# Shaping a minibinder against a single-stranded DNA-binding protein

The target is a single-stranded DNA-binding protein from the Bacteroidota/Chlorobiota group, possibly one domain of it. The site is a surface of strands and loops mixing aromatic, aliphatic and charged side chains.

Target sequence: MSRSLNKVMLIGNIGKDPEVNFTPSGIPVATFSLATTEAWKDKDGHFQEKTEWHTIISWRGLAEIAQRHIHKGAKLYVEGRIQSRTFDDKDGHRRYFTEILADNIIMLDTKQRADGSPNDTHSQGNSPENQHNPIHPNNDIPF

Starting binder, with three helices: GEEETERLMQWVFIAHDFIMFAKEEGELDAPRTQANIKLFYELAESLRKEDPETYERVMESIARQ

Predicted complex (target, then binder):
Amino acid sequence: MSRSLNKVMLIGNIGKDPEVNFTPSGIPVATFSLATTEAWKDKDGHFQEKTEWHTIISWRGLAEIAQRHIHKGAKLYVEGRIQSRTFDDKDGHRRYFTEILADNIIMLDTKQRADGSPNDTHSQGNSPENQHNPIHPNNDIPF
Amino acid sequence: GEEETERLMQWVFIAHDFIMFAKEEGELDAPRTQANIKLFYELAESLRKEDPETYERVMESIARQ
């Protein structure tokens, strides 16, 4: 029961095909960069433009849909939550991560097909889970 | 190699984030959360085998949260 909100909603284009990898147990994880571009005219009448790149991580079912249906240049609606983390590596270098964990992806440039095949895909981060025995936290997991 | 270590490290952090979200929502017992807990342990063990020093750093980072 949170008193906060962590929600990101983005519309943009991906720069290249998603990178898809599988965990040792075969769960797909897709990573891609989404570009959002803001354009405006400044006080002097000059057009200005700013592009921000967002790292999108999708997991399980959303990753499968990204693998099959999301290609370079696709226009997407993405919503999820943002996570930022710092990590001091073993060489003493501080590393920074800012990523969007996708909850939903909607393809916005999908056209109605002339050949009758469905092409209007709407994805959520739901996947059937394998048979599952409850796992209780131990000293290795701080939660 | 180093590429595998980076991937495993990222995935350990992601699994932990999903578990923490579920904890904040009171949903630790949900099947999806239990699946993510199992995945976290699996990924952490894979990371430990691949790069024990990075594993220790990652687990320390998680513990400080």
């Amino acid at each position: 029961m949170s008193r906060s909100l962590n929600k990101v909603m983005l519309i943009g284009n991906i720069g290249k095909d998603p990178e898809v990898n599988f965990t040792p147990s075969g769960i797909p994880v897709a990573t891609f960069s989404l570009a959002t571009t803001e354009a405006w005219k400044d006080k002097d009448g000059h057009f200005q433009e700013k592009t921000e790149w967002h790292t999108i991580i999708s997991w399980r079912g959303l990753a499968e849909i990204a693998q099959r249906h999301i290609h370079k240049g696709a226009k997407l609606y993405v919503e999820g939550r943002i996570q930022s983390r710092t990590f001091d590596d073993k060489d003493g270098h501080r590393r920074y991560f800012t990523e969007i964990l996708a909850d939903n992806i909607i393809m916005l440039d999908t056209k109605q097909r002339a050949d009758g095949s469905p092409n209007d895909t709407h994805s959520q981060g739901n996947s059937p889970e394998n048979q599952h025995n409850p796992i209780h936290p131990n000293n290795d997991i701080p939660f | 190699g180093e590429e595998e270590t980076e991937r495993l490290m990222q995935w350990v952090f992601i699994a932990h984030d999903f578990i923490m979200f579920a904890k904040e929502e009171g949903e630790l017992d949900a099947p999806r959360t239990q699946a993510n807990i199992k995945l976290f342990y699996e990924l952490a063990e894979s990371l430990r085998k691949e790069d024990p020093e990075t594993y220790e750093r990652v687990m320390e980072s998680i513990a400080r949260q």

Nothing here was measured: all structures and binding effects are computed. Each variant is compared with the parent, the best design so far, and all replacements are in the binder.

## Helix 1 and the target's strands

What happens with E6L and I62V together? E6, in helix 1, forms a salt bridge with target R95, while I62, in helix 3, grazes target P142.

Prediction: Affinity decreases sharply, and no reliable pose emerges. Leucine cannot form the salt bridge, a plausible cause, though the replacements are not separated.

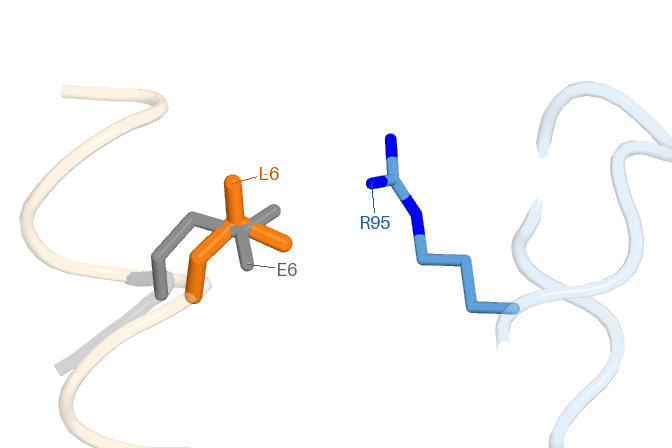
E6L beside target R95, with the old side chain gray, the new one orange and target residues blue. Here and below, any dashes link polar atoms that lie close in one sampled model; some don't hold up in repeat predictions, and the text doesn't count them.

What about F18M, where the helix 1 phenylalanine rests against target W59?

Prediction: Affinity increases, and this variant becomes the parent. M18 keeps W59 and also reaches target L101, although binder D17 loses its salt bridge to target R85. A flexible chain may fit this hydrophobic patch better than a rigid ring.

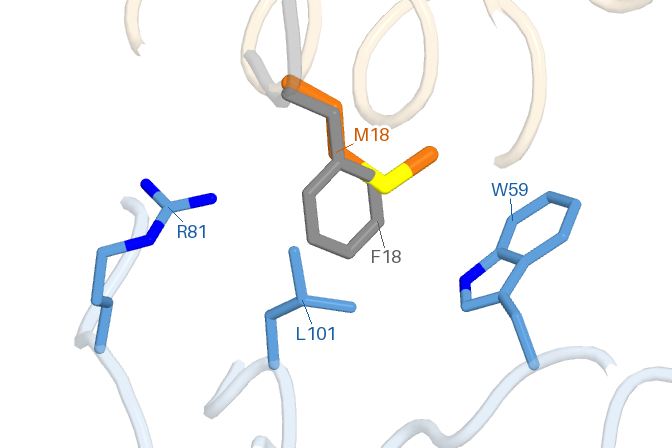
F18M with target W59, R81 and L101.

Binder W11 lies against target N21, F22, T23, V29 and W59. What does W11F do?

Prediction: There is a large decrease in affinity, with no dependable pose. Phenylalanine is still aromatic, but probably too small to span the same surface.

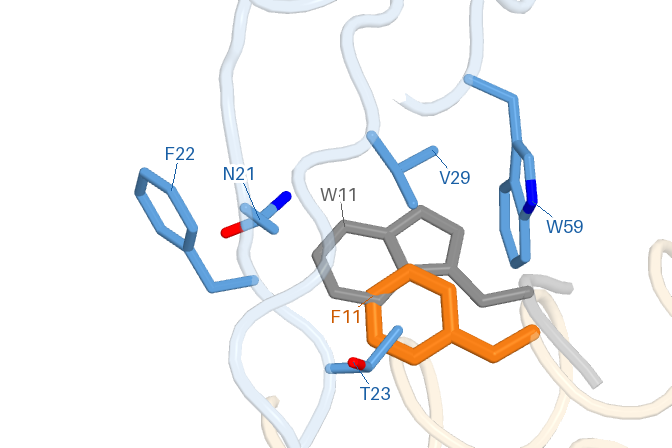
W11F with target N21, F22, T23, V29 and W59.

One turn earlier, binder R7 touches target N21. How does R7T fare?

Prediction: Affinity decreases steeply. T7 makes no lasting contact, suggesting that this position needs a longer reach.

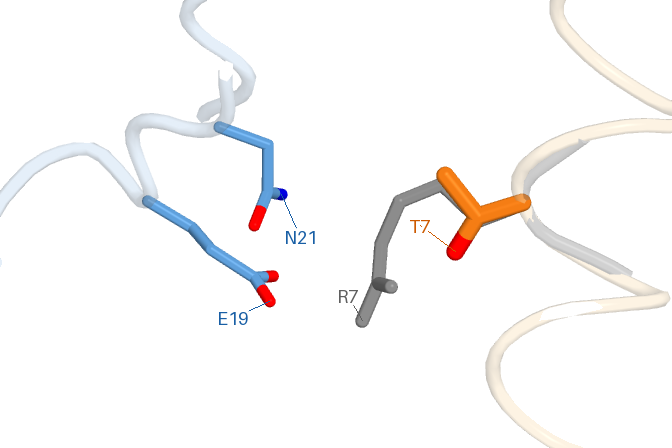
R7T near target E19 and N21.

How about W11M, which puts a flexible chain where tryptophan meets target N21 to T23, V29 and W59?

Prediction: Affinity decreases greatly, and the pose is uncertain. Hydrophobicity alone apparently cannot substitute for the broad indole ring.

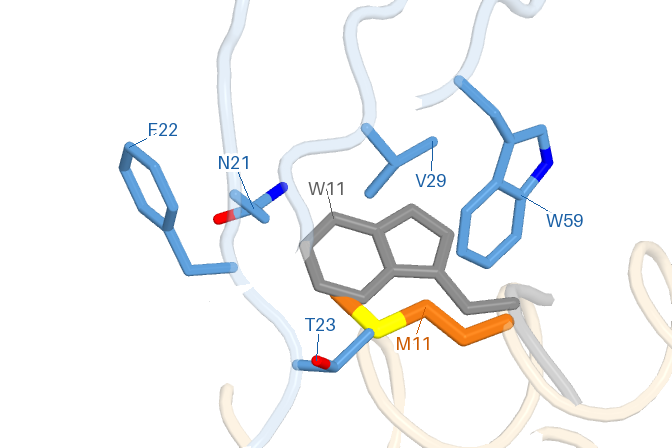
W11M with target N21, F22, T23, V29 and W59.

## Helices 2 and 3 and their neighbors

What follows from Q34S with E53F? In this parent Q34, in helix 2, has no stable partner, while E53, in helix 3, lies against target K90.

Prediction: Affinity decreases. Neither new residue holds a contact, and binder R57 and M18 lose target K90 and L101, respectively. Removing an acid beside a lysine may be the cost, but the pair leaves that unresolved.

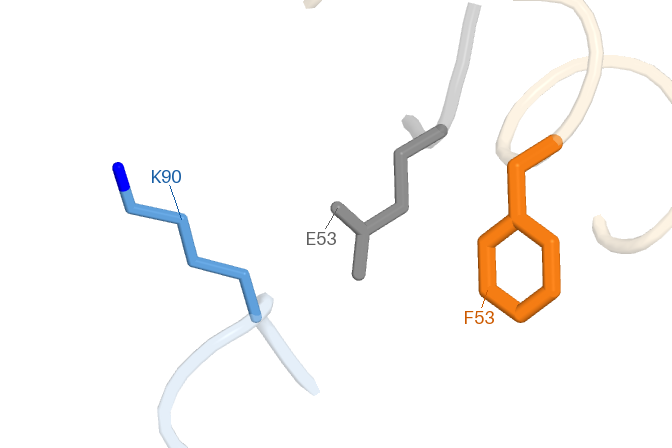
E53F near target K90.

Suppose W11Q accompanies N36D. W11 covers the patch around target V29 and W59, and N36, in helix 2, hydrogen-bonds to target R60. What results?

Prediction: A large decrease in affinity leaves no trustworthy pose. Aspartate could in principle suit an arginine, so the earlier W11 variants make the missing ring the likelier cause.

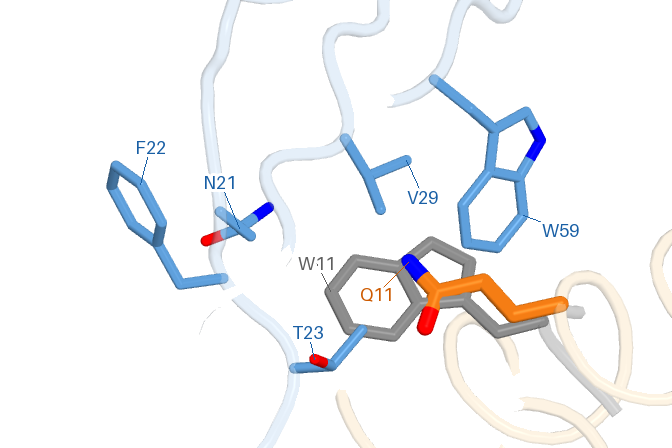
W11Q with target N21, F22, T23, V29 and W59.

H16, in helix 1, has no persistent contact, and A35, in helix 2, only brushes target R60. What do H16F and A35E do together?

Prediction: Affinity increases, and both pass into the parent. F16 meets target R85, P142 and F143, and E35 meets target N130. The binder's D17 regains its salt bridge, its R57 hydrogen-bonds to the target D88 backbone, and its S61 touches target F87. The wider contact may explain the gain, but neither replacement can be credited alone.

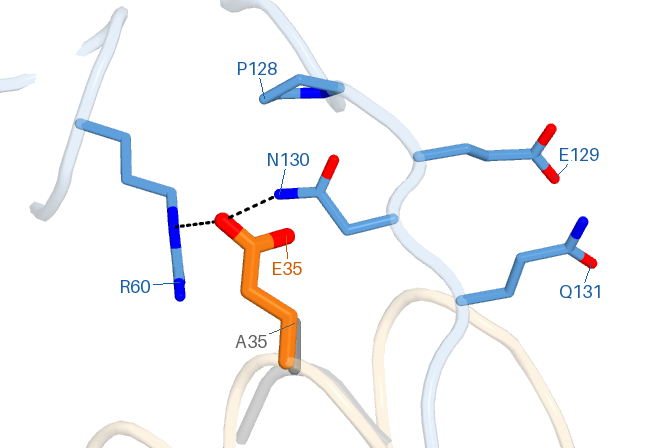
A35E with target R60 and P128 to Q131.

Binder S61, in helix 3, now sits against target F87. What does the bulkier S61Y bring?

Prediction: Affinity is essentially unchanged, so serine stays. Y61 keeps F87 and both touches and hydrogen-bonds to target R85, while binder R57 loses target D89. These changes may offset each other.

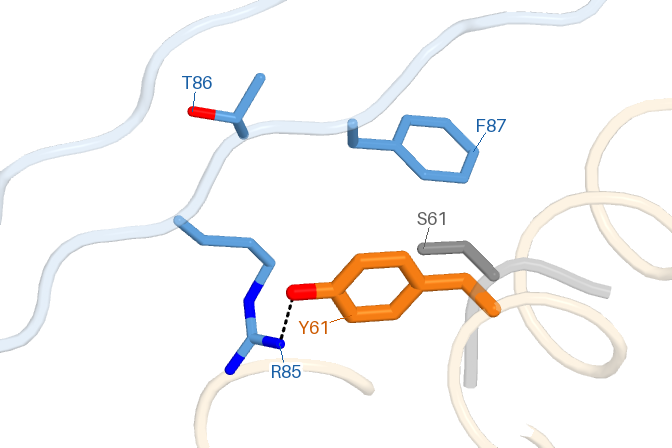
S61Y with target R85, T86 and F87.

In helix 2, L39 contacts target T23, I27 and W59, and L43 contacts T23. What comes of L39Y with L43R?

Prediction: Affinity decreases sharply, and the binder cannot be placed with confidence. Extra bulk or charge may disrupt this largely nonpolar contact; either replacement could be responsible.

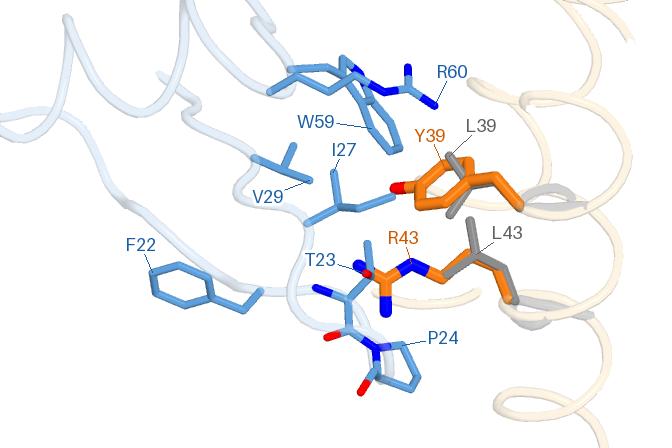
L39Y and L43R, laid onto the earlier design's pose, near target T23, I27 and W59.

In the present parent, Q34 touches target H132 and N133 and hydrogen-bonds to the latter. What is the effect of Q34R?

Prediction: Affinity holds about level, and the parent stands. R34 keeps no regular partner, so those contacts near the target's C-terminus probably contribute little.

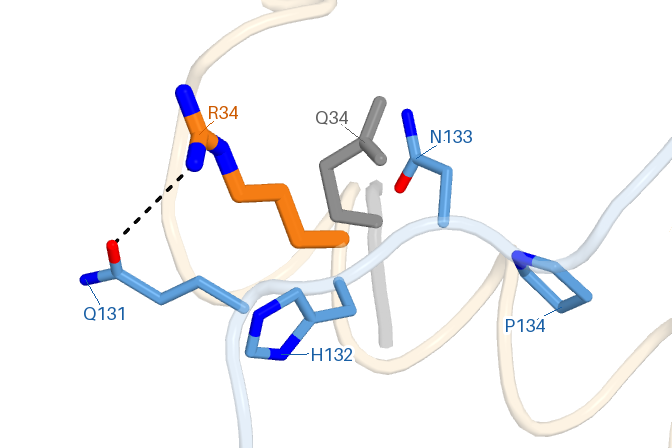
Q34R near target Q131 to P134.

## Around the target's W59 and E99

What does W11Q do alone, with W11 still lying against target N21 to T23, V29 and W59?

Prediction: The decrease in affinity is large, again without a credible pose. Glutamine does this without N36D, presumably because it cannot supply tryptophan's broad surface.

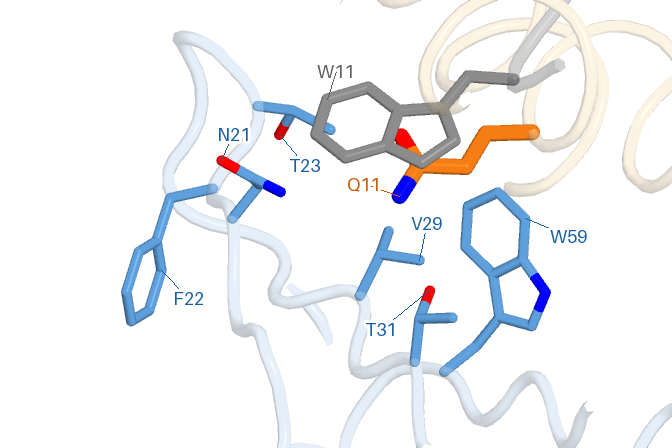
W11Q with target N21, F22, T23, V29, T31 and W59.

Next come Q10K and F21Q, both in helix 1. Q10 touches target F97 and hydrogen-bonds to target E99, while F21 leans on target R81. Which way does the pair go?

Prediction: Affinity stays much the same, and neither is kept. K10 retains F97 and forms a salt bridge with E99; Q21 retains R81 and hydrogen-bonds to it. These look like comparable exchanges, though opposing effects could cancel.

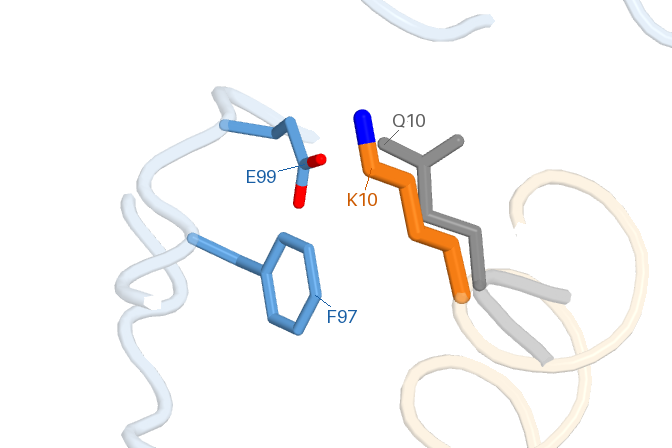
Q10K with target F97 and E99.

Binder I14 nestles against target I57 and W59. What happens when I14Q makes this helix 1 position polar?

Prediction: Affinity increases greatly, making this the parent. Q14 keeps both contacts, adds target L101, and hydrogen-bonds to target W59 and E99. Binder M18 regains contact with W59, while the binder's R7, L39 and E42 lose target E19, T23 and P24, respectively. Glutamine's stem likely suits the nonpolar surface while its amide satisfies polar groups that isoleucine cannot.

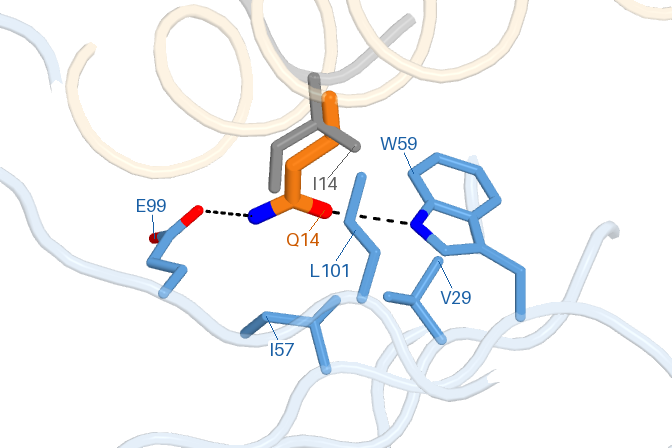
I14Q with target V29, I57, W59, E99 and L101.

And Q14V, which trades that amide and its contacts with target I57, W59, E99 and L101 for a small hydrophobe?

Prediction: Affinity decreases steeply. V14 touches W59 and L101 but loses I57 and the hydrogen bonds. Binder Q10 shifts from target F97 to I57 and E99, and binder R7 regains its salt bridge with target E19, without making up the loss. Both isoleucine and valine trail glutamine, which points to the amide.

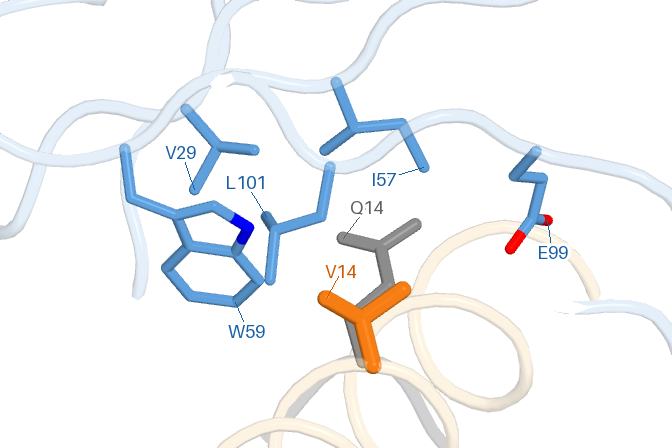
Q14V with target V29, I57, W59, E99 and L101.

## The target's P24 loop and nearby strands

S46, in helix 2, just skims target P24. How does S46A compare?

Prediction: There is no appreciable change in affinity, and serine remains. A46 skims P24 too, so the hydroxyl seems dispensable. Binder F21 picks up target Q83, and binder Y41 target P134, with no evident benefit.

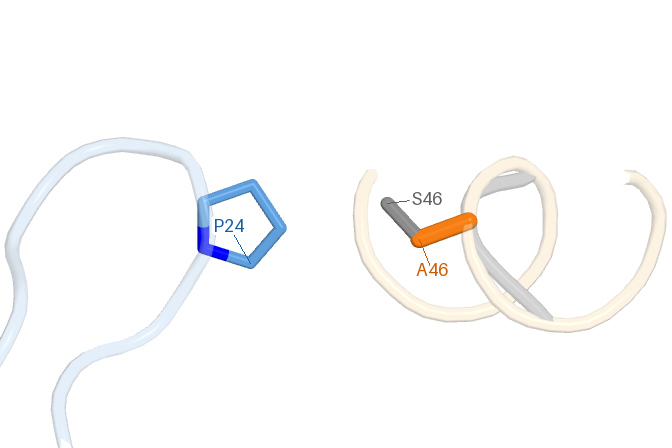
S46A near target P24, with the old binder laid onto the new pose.

In this parent, Q10 rests on target F97. What does Q10I do?

Prediction: Affinity decreases. I10 still touches F97, so the contacts do not explain the loss. With target E99 nearby, a flexible polar residue may fit better, consistent with the earlier variant carrying lysine.

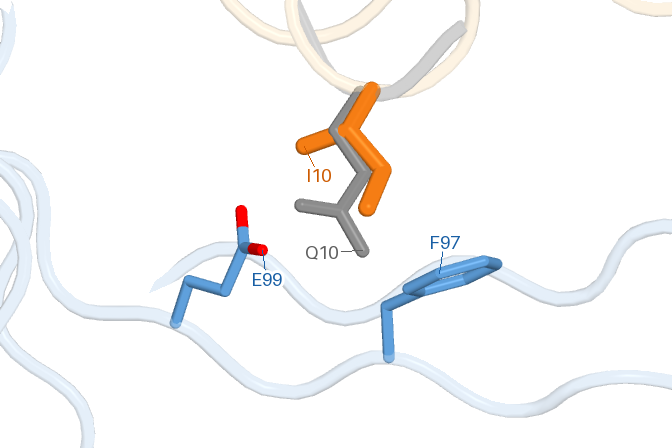
Q10I with target F97 and E99.

What if W11M joins S46A in this parent, where W11 spans target N21 to T23, V29 and W59, and S46 grazes target P24?

Prediction: Affinity decreases, though this time a pose persists. M11 keeps only V29 and W59, and A46 still grazes P24. The binder's L39 and E42 gain target T23 and S25, respectively. Since S46A alone is neutral, methionine's smaller footprint is the likely cause.

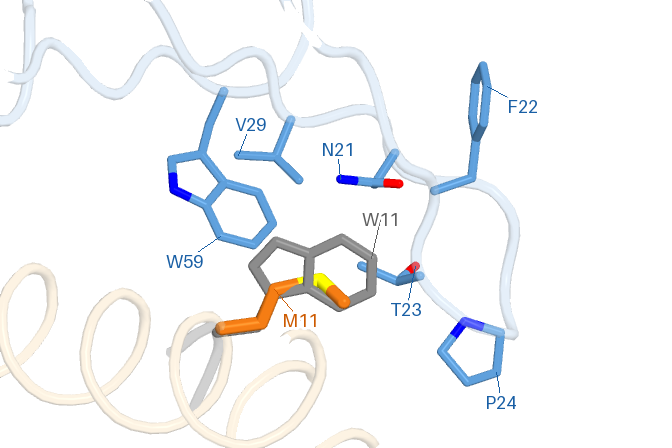
W11M with target N21 to P24, V29 and W59.

## The whole interface

The best design carries I14Q, H16F, F18M and A35E. Its predicted affinity is far above the start's, and its interface is modelled with confidence.

Final sequence: GEEETERLMQWVFQAFDMIMFAKEEGELDAPRTQENIKLFYELAESLRKEDPETYERVMESIARQ

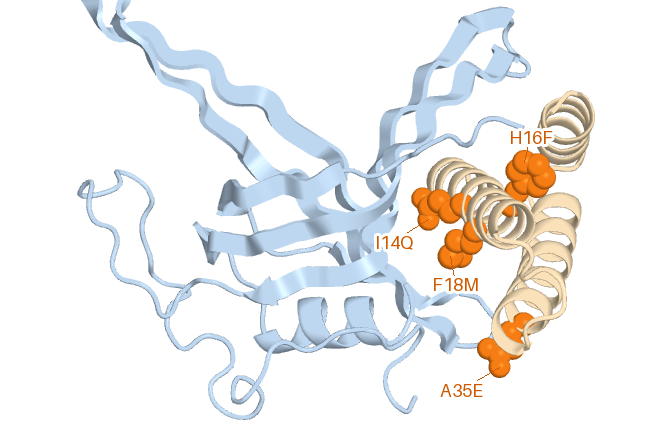
The final complex, with the target pale blue, the binder pale orange and side chains that differ from the start as orange spheres.

What does this target want? The predictions favor a helix 1 with tryptophan at 11, spreading from target N21 to W59, and glutamine at 14, hydrogen-bonding to target W59 and E99. They also favor methionine at 18 beside W59, long arginine at 7 beside target N21, and a polar residue at 10 near target F97. F16 and E35 help as a pair, although neither keeps a steady contact in the final model.

Around this center, the binder's L39 and L43 cover target I27, W59 and T23, and its M9, F13 and V58 meet target F87. The binder's acidic E6, D17 and D51 pair with target R95, R85 and K90, respectively. Most of these are not tested singly, so their roles are less certain.

Binder positions 34, 46 and 61 appear tolerant. The predictions argue against smaller residues at 7 or 11, branched hydrophobes at 10 or 14, and enlarging both helix 2 leucines together, and they suggest caution about removing the acids at 6 and 53.